# Changing a nanobody against ParE

The target is the plasmid stabilization system protein ParE from Micrococcales. The site spans its N-terminal strand and two helices.

Target sequence: MTLRVGFHPDAVRELDDAIQWYDQGGQLRGARFRTDVNRVIDRLLEWPESAETIPDAPAGRVFRHAKVPHSHYRLVYYLTDEAVKIVAIAHERRMPLYWSGRD

The binder is a 120-residue nanobody, numbered sequentially rather than by an antibody scheme, with binding loops CDR1, CDR2 and CDR3.

Starting sequence: QVQLQESGGGLVQAGGSLRLSCAASGSILIIYTMGWYRQAPGKQRELVAAITYTGRTKYANSVKGRFTISRDNAANTVYLQMNSLKPEDTAVYYCNVSVISSRGGPGEYWGQGTQVTVSS

Predicted starting complex, target first:
């Protein structure tokens, strides 16, 4: 466990919003979504470069996205020497690169 | 707004066992890492054991084979089973969690500590 997890404030809000949305479909759906997000984070901490790169993203960083299984969301992140930096919990229907101004 | 409640410490004879627990509550979206640290008088706080959400574990060399960390994800609770205790294990044990909080975002939280004393 050498890398830390960072979350942009907008990504925290998006995570909270997604959890609340799935909770409206029942306790099991929200709990399942939390489990799947955690599993993706664990995979990224072990295999930071495993997710697909995002073409046409802002210069100077390599952004990647990892699908949260059984959901309409992806974790969008970049890597530093010390952390997996999550910039979005992006719904698949949002405009491409809407998060591109986040650091 | 994340609260940690530790329990299970106390006085035990060498060779004995104790089980520590730590439950996390409050404004938590995700808890991805939980663990235990300890600090003996005059020494620096050191990692004892850590566990990820999916069950990957890490142990200090001094406790490997004697201590077992586990977690109950539904209850947001981490446990430390301590077997074959030695006087050298005497310390204050602190629960540590890495979370994503709905109010504070990513953060690390510490319990208040529980004393473990192993007599010879």
């Amino acid at each position: 466990m050498t890398l830390r997890v960072g979350f942009h404030p907008d990504a925290v809000r998006e995570l909270d919003d997604a959890i609340q949305w799935y909770d409206q479909g029942g306790q099991l759906r929200g709990a399942r979504f939390r489990t799947d997000v955690n599993r993706v984070i664990d995979r990224l901490l072990e295999w930071p470069e495993s997710a697909e790169t995002i073409p046409d993203a802002p210069a100077g960083r390599v952004f990647r996205h990892a699908k949260v299984p059984h959901s309409h969301y992806r974790l969008v992140y970049y890597l530093t020497d010390e952390a997996v930096k999550i910039v979005a919990i992006a719904h698949e229907r949002r405009m491409p690169l809407y998060w591109s101004g986040r650091d | 707004q994340v609260q940690l409640q530790e329990s299970g410490g106390g006085l035990v004879q060498a060779g004995g066992s104790l089980r520590l627990s730590c439950a996390a509550s409050g404004s938590i979206l995700i808890i991805y890492t939980m663990g235990w640290y300890r600090q003996a008088p005059g020494k620096q706080r050191e990692l004892v054991a850590a566990i990820t959400y999916t069950g990957r574990t890490k142990y200090a060399n001094s406790v490997k084979g004697r201590f077992t960390i586990s977690r109950d994800n539904a209850a947001n609770t981490v446990y430390l089973q301590m077997n074959s205790l030695k006087p050298e294990d005497t310390a204050v044990y602190y629960c540590n969690v890495s979370v994503i909080s709905s109010r504070g975002g990513p953060g690390e939280y510490w319990g208040q500590g529980t004393q473990v004393t192993v007599s010879s």

All structures and outcomes here come from computed models, not measurements. Each variant changes the running best, initially the starting design, and is compared with it.

## Threonine 33 to leucine

Binder Thr33, in CDR1, makes no steady target contact. Is this variant predicted to hold on as well as before?

Yes, and even better. Leu33 makes no steady contact either, so the contacts leave the gain unexplained. It is carried forward.

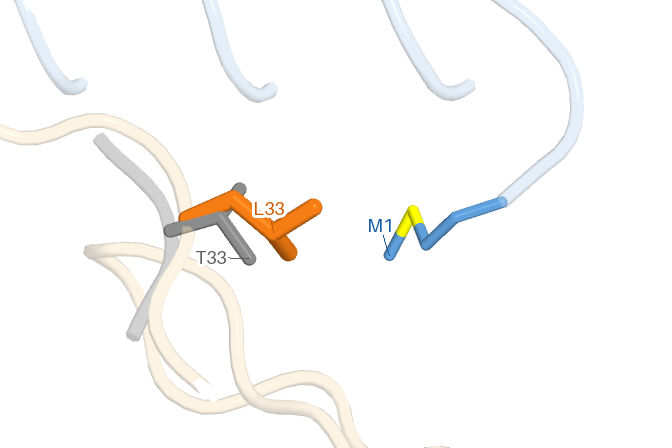
Threonine 33 (old, gray) to leucine (new, orange) is shown with target Met1 (blue). Only one of the repeated predictions is pictured each time, with dashes for its possible hydrogen bonds; some don't hold up in repeat predictions, and the text doesn't count them.

## Tyrosine 53 to arginine

In CDR2, Tyr53 hydrogen-bonds to target Thr35 and rests against Thr35 and Asn38. Is this variant predicted to bind more tightly?

No, far more weakly, and no reliable bound arrangement emerges. A flexible, charged chain may be a poor substitute for a ring here, near target Arg39. The change is dropped.

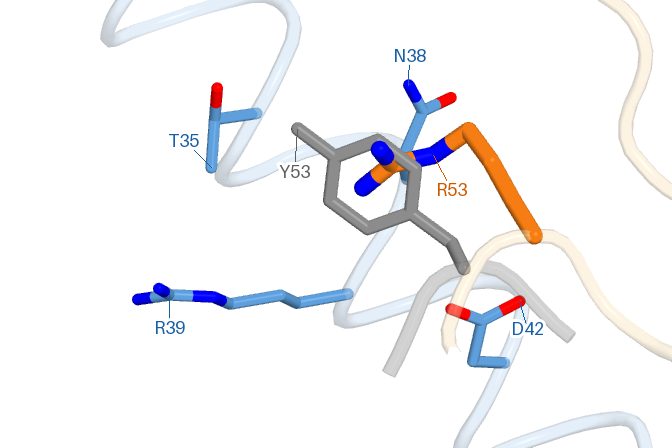
Tyrosine 53 to arginine is shown with target Thr35, Asn38 and Arg39.

## Tyrosine 32 to threonine, tyrosine 53 to valine

CDR1's Tyr32 touches target Val5 and Ile41, while Tyr53 lies against Thr35 and Asn38. What happens to predicted engagement?

It falls sharply. Thr32 only grazes target Asn38, and Val53 keeps Asn38 but loses Thr35. Although binder Ile31 gains a backbone hydrogen bond, two small side chains probably cover too little surface. Neither stays.

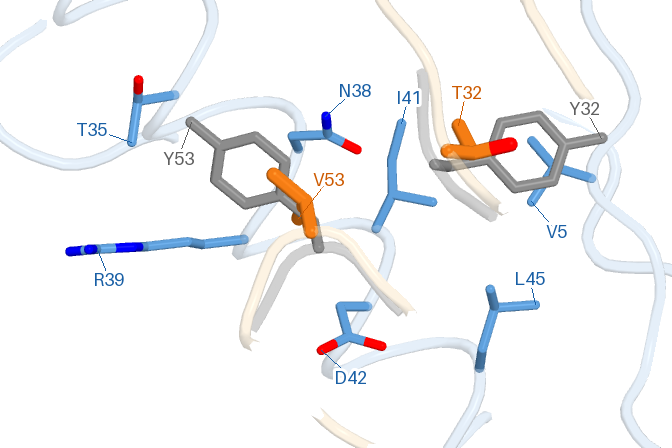
Tyrosine 32 to threonine and tyrosine 53 to valine appear with target Val5, Thr35, Asn38 and Ile41.

## Isoleucine 30 to leucine

Ile30, in CDR1, touches target Asn38. Is this variant worth synthesizing for tighter binding?

Probably not; predicted binding is about the same. Leu30 also reaches target Leu15, Arg34 and Val37, but more contacts need not mean a better fit. Ile30 stays.

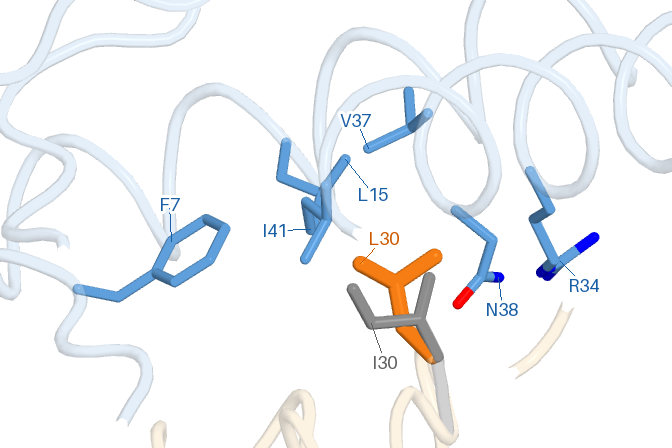
Isoleucine 30 to leucine appears with target Leu15, Arg34, Val37 and Asn38.

## Tyrosine 53 to phenylalanine, proline 106 to alanine

Tyr53 hydrogen-bonds to target Thr35, and CDR3's Pro106 lies against Gly6 and Phe7. Does the modelled variant hold on as well?

Yes, better still. Phe53 contacts target Thr35, Asn38 and Arg39, Ala106 retains only Gly6, and binder Ile31 gains a backbone hydrogen bond to Asn38. The tyrosine hydroxyl seems dispensable, though neither change can take sole credit. Both are carried forward.

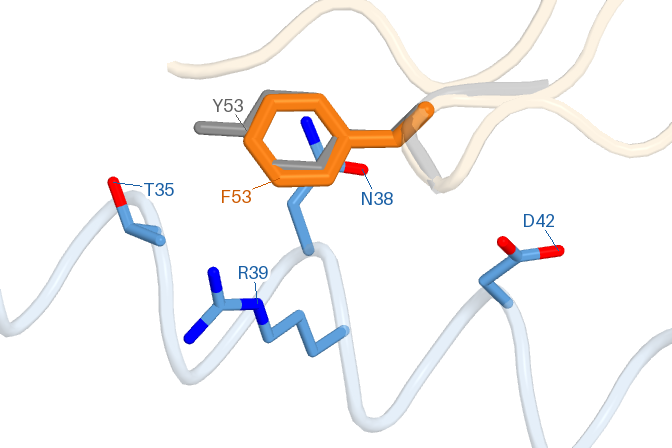
Tyrosine 53 to phenylalanine is drawn with target Thr35, Asn38 and Arg39.

## Threonine 52 to valine, glutamate 108 to tryptophan

CDR2's Thr52 hydrogen-bonds to target Asp42; CDR3's Glu108 has no steady partner. Is tighter binding expected?

No, it is essentially unchanged. Val52 touches Asp42 without the hydrogen bond, suggesting that bond matters little, and Trp108 finds no lasting contact. Neither is kept.

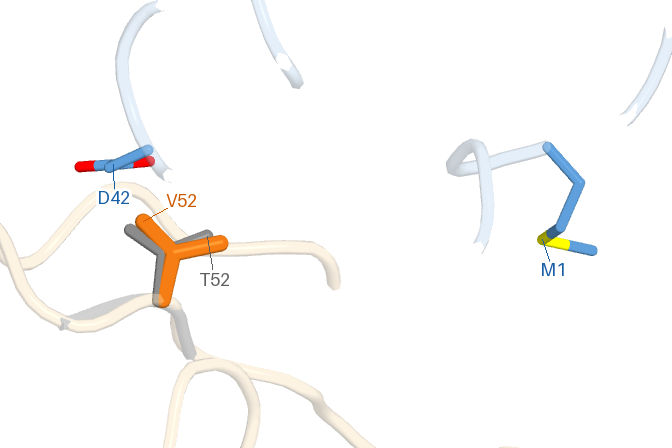
Threonine 52 to valine is drawn with target Met1 and Asp42.

## Tyrosine 32 to histidine, arginine 56 to methionine

Tyr32 hydrogen-bonds to target Val5's backbone and touches Val5, Ile41 and Leu45. CDR2's Arg56 forms salt bridges with target Asp42 and Glu46. How does predicted engagement respond?

It weakens. His32 loses the hydrogen bond and Leu45, while Met56 touches both acids without pairing charges. Either loss could be responsible, and both changes are dropped.

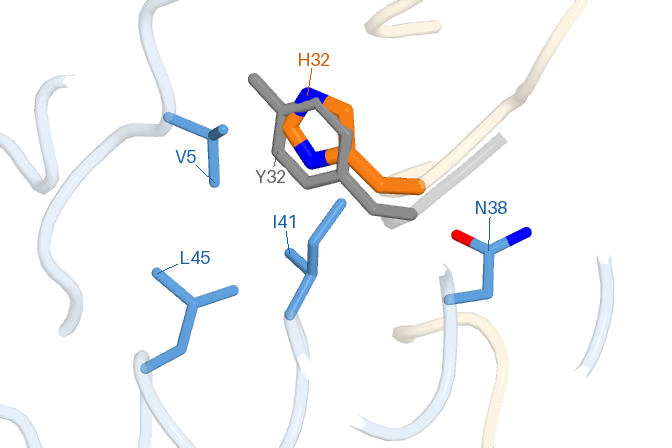
Tyrosine 32 to histidine is shown with target Val5, Ile41 and Leu45.

## Arginine 56 to glycine, glycine 105 to tyrosine

Arg56 pairs with target Asp42 and Glu46, and CDR3's Gly105 skims Val12. Is this one worth making?

No, it is predicted to bind worse. Gly56 has no steady contact, and Tyr105 still only skims Val12. The lost salt bridges are a plausible cause, though other contacts also shift. The running best stands.

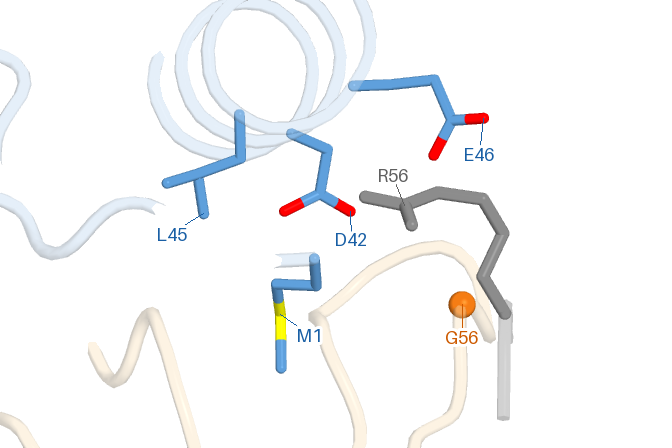
Arginine 56 to glycine is shown with target Asp42 and Glu46.

## Threonine 54 to serine, serine 98 to arginine

CDR2's Thr54 hydrogen-bonds to target Asp42 through backbone and side chain. CDR3's Ser98 has no steady contact. Is the predicted hold as good as before?

Yes, it improves. Ser54 preserves both bonds, and Arg98 lies against target Arg4. Arginines can stack despite their like charges, which may help, but the two changes are not tested separately. Both are carried forward.

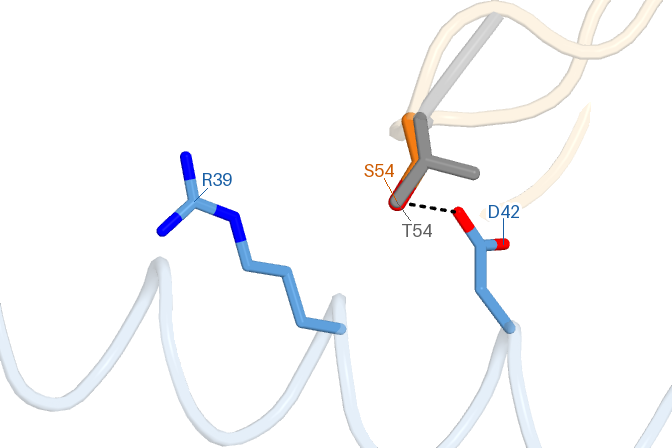
Threonine 54 to serine appears with target Arg39 and Asp42.

## Isoleucine 100 to valine

CDR3's Ile100 rests on target Phe7. Does the variant bind more tightly in the model?

No, about equally. Val100 keeps that contact, so the smaller hydrophobic side chain apparently suffices. Ile100 remains.

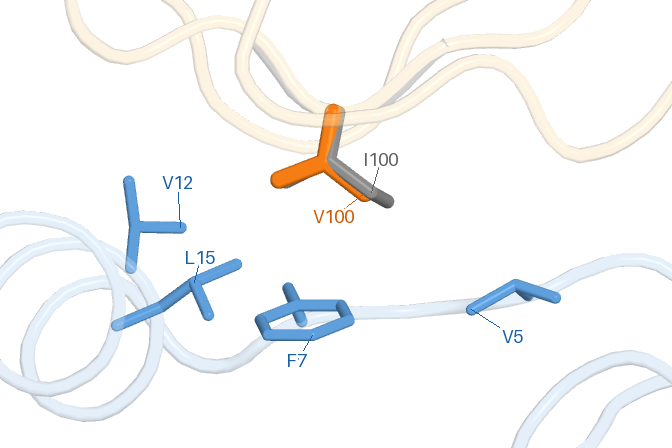
Isoleucine 100 to valine appears with target Phe7 and Val12.

## Arginine 98 to glutamate, glycine 105 to tryptophan

Arg98 lies against target Arg4, and Gly105 brushes Val12. What is the predicted effect on engagement?

It is much weaker. Glu98 only grazes target Arg4 and Val5, forming no salt bridge, and Trp105 merely brushes Val12. Lost contact with Arg4 or the tryptophan's bulk could be responsible. Both are discarded.

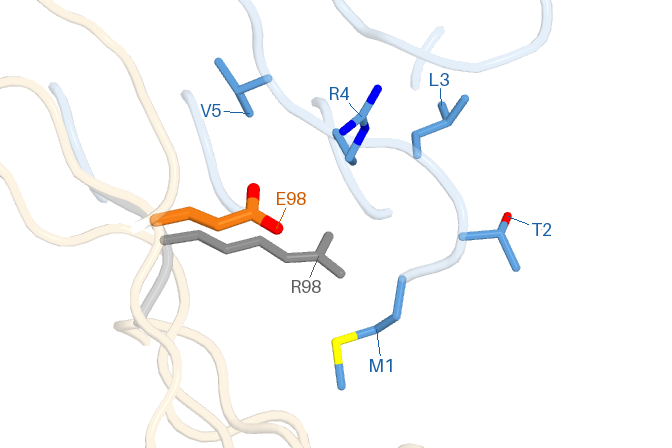
Arginine 98 to glutamate is drawn with target Arg4 and Val5.

## Isoleucine 30 to leucine, isoleucine 31 to leucine

In CDR1, Ile30 touches target Asn38, and Ile31's backbone hydrogen-bonds to it. Would this variant repay synthesis?

No, predicted binding is far worse. Leu30 adds target Leu15 and Val37, but Leu31 loses the hydrogen bond. Since Leu30 alone was neutral in an earlier design, suspicion falls on position 31, where isoleucine may shape the loop. Both isoleucines stay.

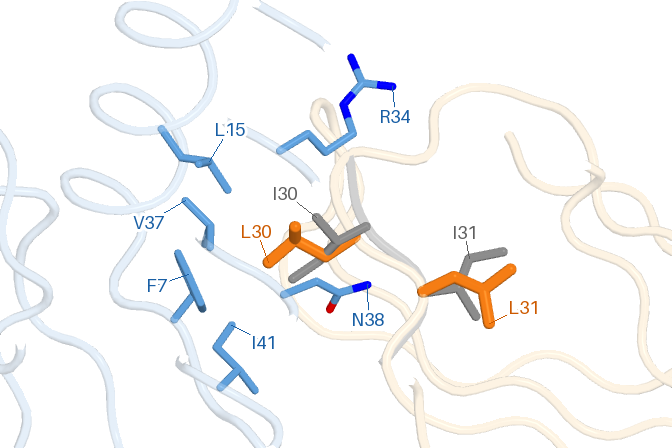
Isoleucines 30 and 31 to leucine are drawn with target Leu15, Val37 and Asn38.

## Alanine 106 to methionine, glutamate 108 to histidine

Ala106 touches target Gly6, and Glu108 now forms a salt bridge with target Arg4. Does the modelled hold survive?

No, it weakens greatly. Met106 spreads across target Val5, Gly6 and Phe7, but His108 loses the bridge, and binder Ile31 and Tyr32 lose hydrogen bonds. Glu108 was replaceable before it had this partner, so the bridge may now matter, or methionine may crowd the strand. Neither change stays.

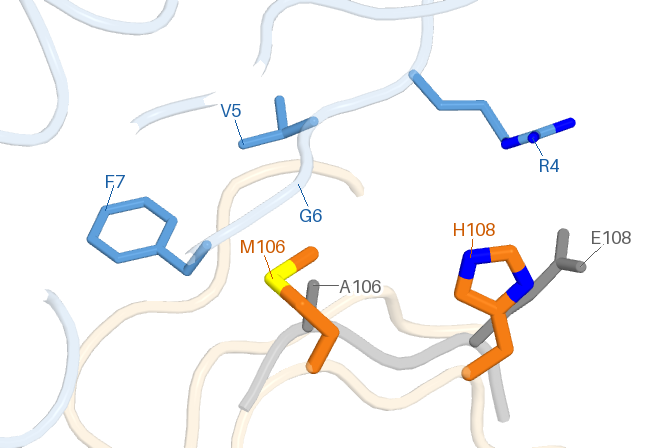
Alanine 106 to methionine and glutamate 108 to histidine appear with target Arg4, Val5, Gly6 and Phe7.

## Leucine 29 to phenylalanine, alanine 106 to glycine

CDR1's Leu29 nestles against target Leu15 and Asp16, its backbone hydrogen-bonded to Arg34. Ala106 touches target Gly6. Is binding predicted to tighten?

No, it is far weaker. Phe29 only grazes Arg34, and Gly106 has no steady contact. The ring may not fit, and glycine may loosen CDR3. Both are dropped.

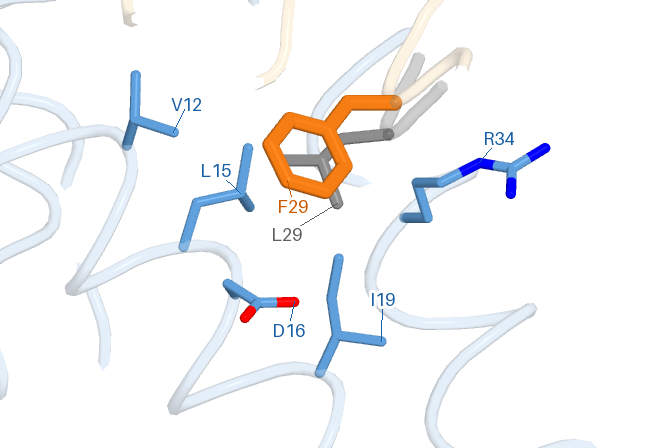
Leucine 29 to phenylalanine is shown with target Leu15, Asp16 and Arg34.

## Leucine 29 to aspartate, isoleucine 31 to threonine

Leu29 touches target Leu15 and Asp16, and the backbones of Leu29 and Ile31 bond to target Arg34 and Asn38, respectively. What becomes of predicted engagement?

It drops steeply. Both hydrogen bonds disappear, and Asp29 touches target Ile19 while sitting near Asp16. Charge repulsion and lost hydrophobic contact probably contribute. The running best stands.

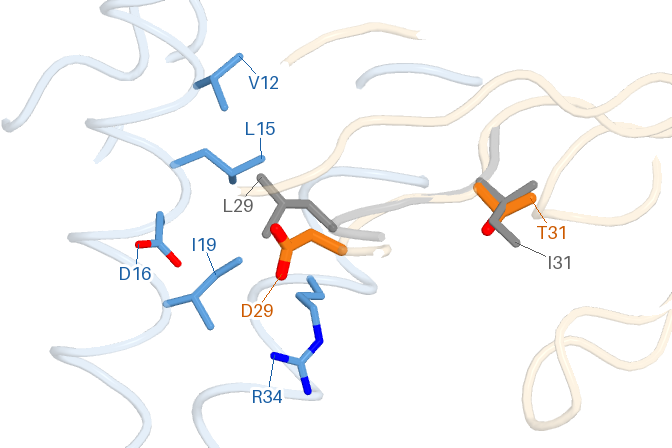
Leucine 29 to aspartate and isoleucine 31 to threonine appear with target Leu15, Asp16, Ile19 and Arg34.

## Phenylalanine 53 to leucine, serine 54 to tryptophan

Phe53 covers target Thr35, Asn38 and Arg39, while Ser54 bonds twice to Asp42. Is this a candidate for synthesis?

No, it is expected to bind far worse. Leu53 loses Arg39, and Trp54 trades the Asp42 bonds for contact with Thr35 and Arg39. Bulk seems a poor replacement for a well-placed hydroxyl, though losing the ring at 53 may also count. Neither is kept.

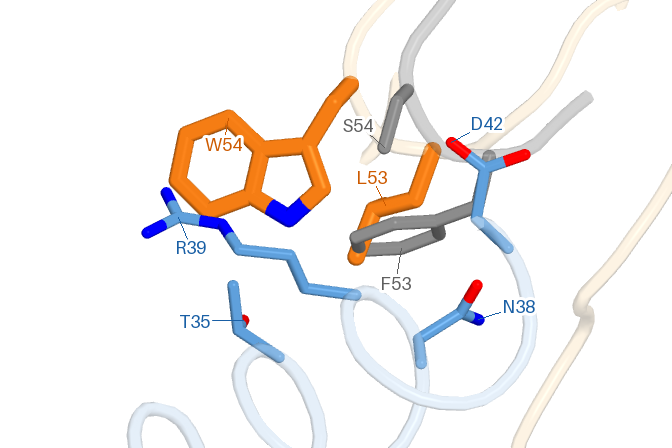
Phenylalanine 53 to leucine and serine 54 to tryptophan appear with target Thr35, Asn38, Arg39 and Asp42.

## Leucine 29 to glutamate, arginine 56 to serine

Leu29 sits against target Leu15 and Asp16, and Arg56 pairs with Glu46. Is the variant predicted to hold on as well?

No, less well. Glu29 gains a salt bridge with target Arg34 but leaves Leu15 and lies near negative Asp16. Ser56 only brushes target Met1 and Glu46. The new bridge apparently cannot offset these losses, and both changes are dropped.

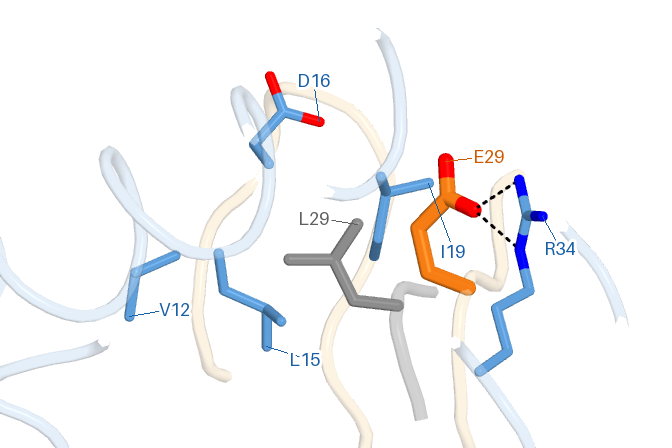
Leucine 29 to glutamate is drawn with target Leu15, Asp16 and Arg34.

## Leucine 29 to valine

Leu29 reaches both target Leu15 and Asp16. Is tighter binding predicted with valine?

No, binding is weaker. Val29 keeps Leu15 and the backbone bond to target Arg34 but misses Asp16, and binder Ile31 loses its bond to Asn38. Valine is probably too short for this spot. Leu29 stays.

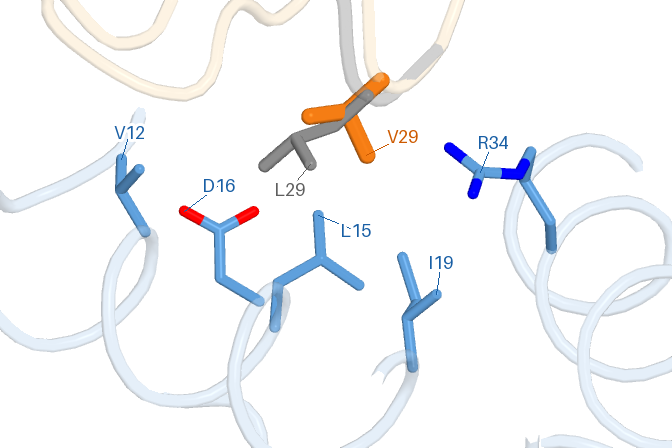
Leucine 29 to valine is drawn with target Leu15, Asp16 and Arg34.

## Arginine 98 to glutamine, serine 101 to phenylalanine

Arg98 rests against target Arg4, and CDR3's Ser101 skims Val12. What does the model predict for engagement?

It becomes much weaker. Gln98 and Phe101 only graze those partners, the binder shifts position, and its Ile31 loses the bond to target Asn38. Either change could have unsettled the fit, and neither is kept.

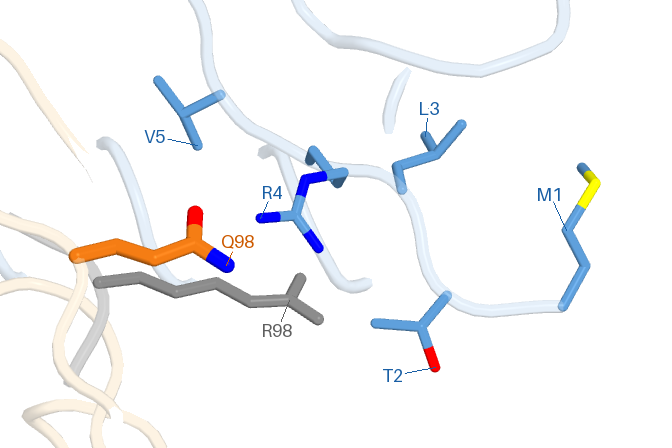
Arginine 98 to glutamine is shown with target Arg4 and Val5.

## The overall best design

The best design combines threonine 33 to leucine, tyrosine 53 to phenylalanine, threonine 54 to serine, serine 98 to arginine and proline 106 to alanine. It is predicted to bind far better than the start, with a confidently modelled interface.

Final sequence: QVQLQESGGGLVQAGGSLRLSCAASGSILIIYLMGWYRQAPGKQRELVAAITFSGRTKYANSVKGRFTISRDNAANTVYLQMNSLKPEDTAVYYCNVRVISSRGGAGEYWGQGTQVTVSS

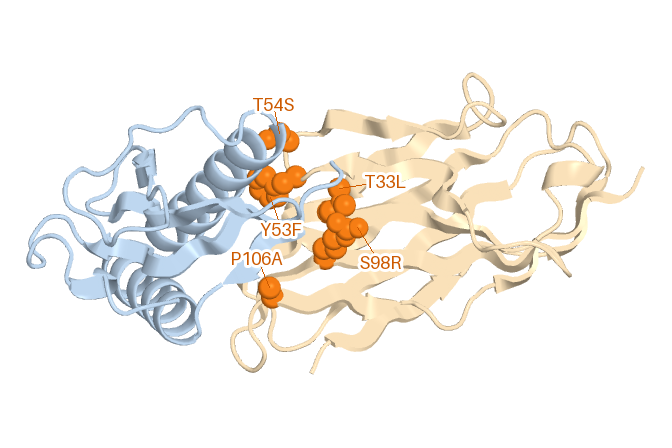
The final complex shows the target in pale blue, the binder in pale orange and the changed side chains as orange spheres.

## What ParE wants from a binder

In CDR1, the predictions favor leucine at 29 against target Leu15 and Asp16, isoleucine at 31 with its backbone bonded to Asn38, tyrosine at 32 reaching Val5, and leucine at 33. In CDR2, they favor an aromatic ring at 53 over target Thr35 and Asn38, a small hydroxyl side chain at 54 for Asp42, and arginine at 56 for Glu46. In CDR3, they favor Arg98 and Glu108 beside target Arg4, isoleucine or valine at 100 on Phe7, and alanine at 106 against Gly6.

The predictions disfavor shortening Leu29 and placing arginine at 53. Less certainly, because the changes came in pairs, they argue against acids or a ring at 29, removing the charge at 56, and bulky rings at 54, 101 or 105.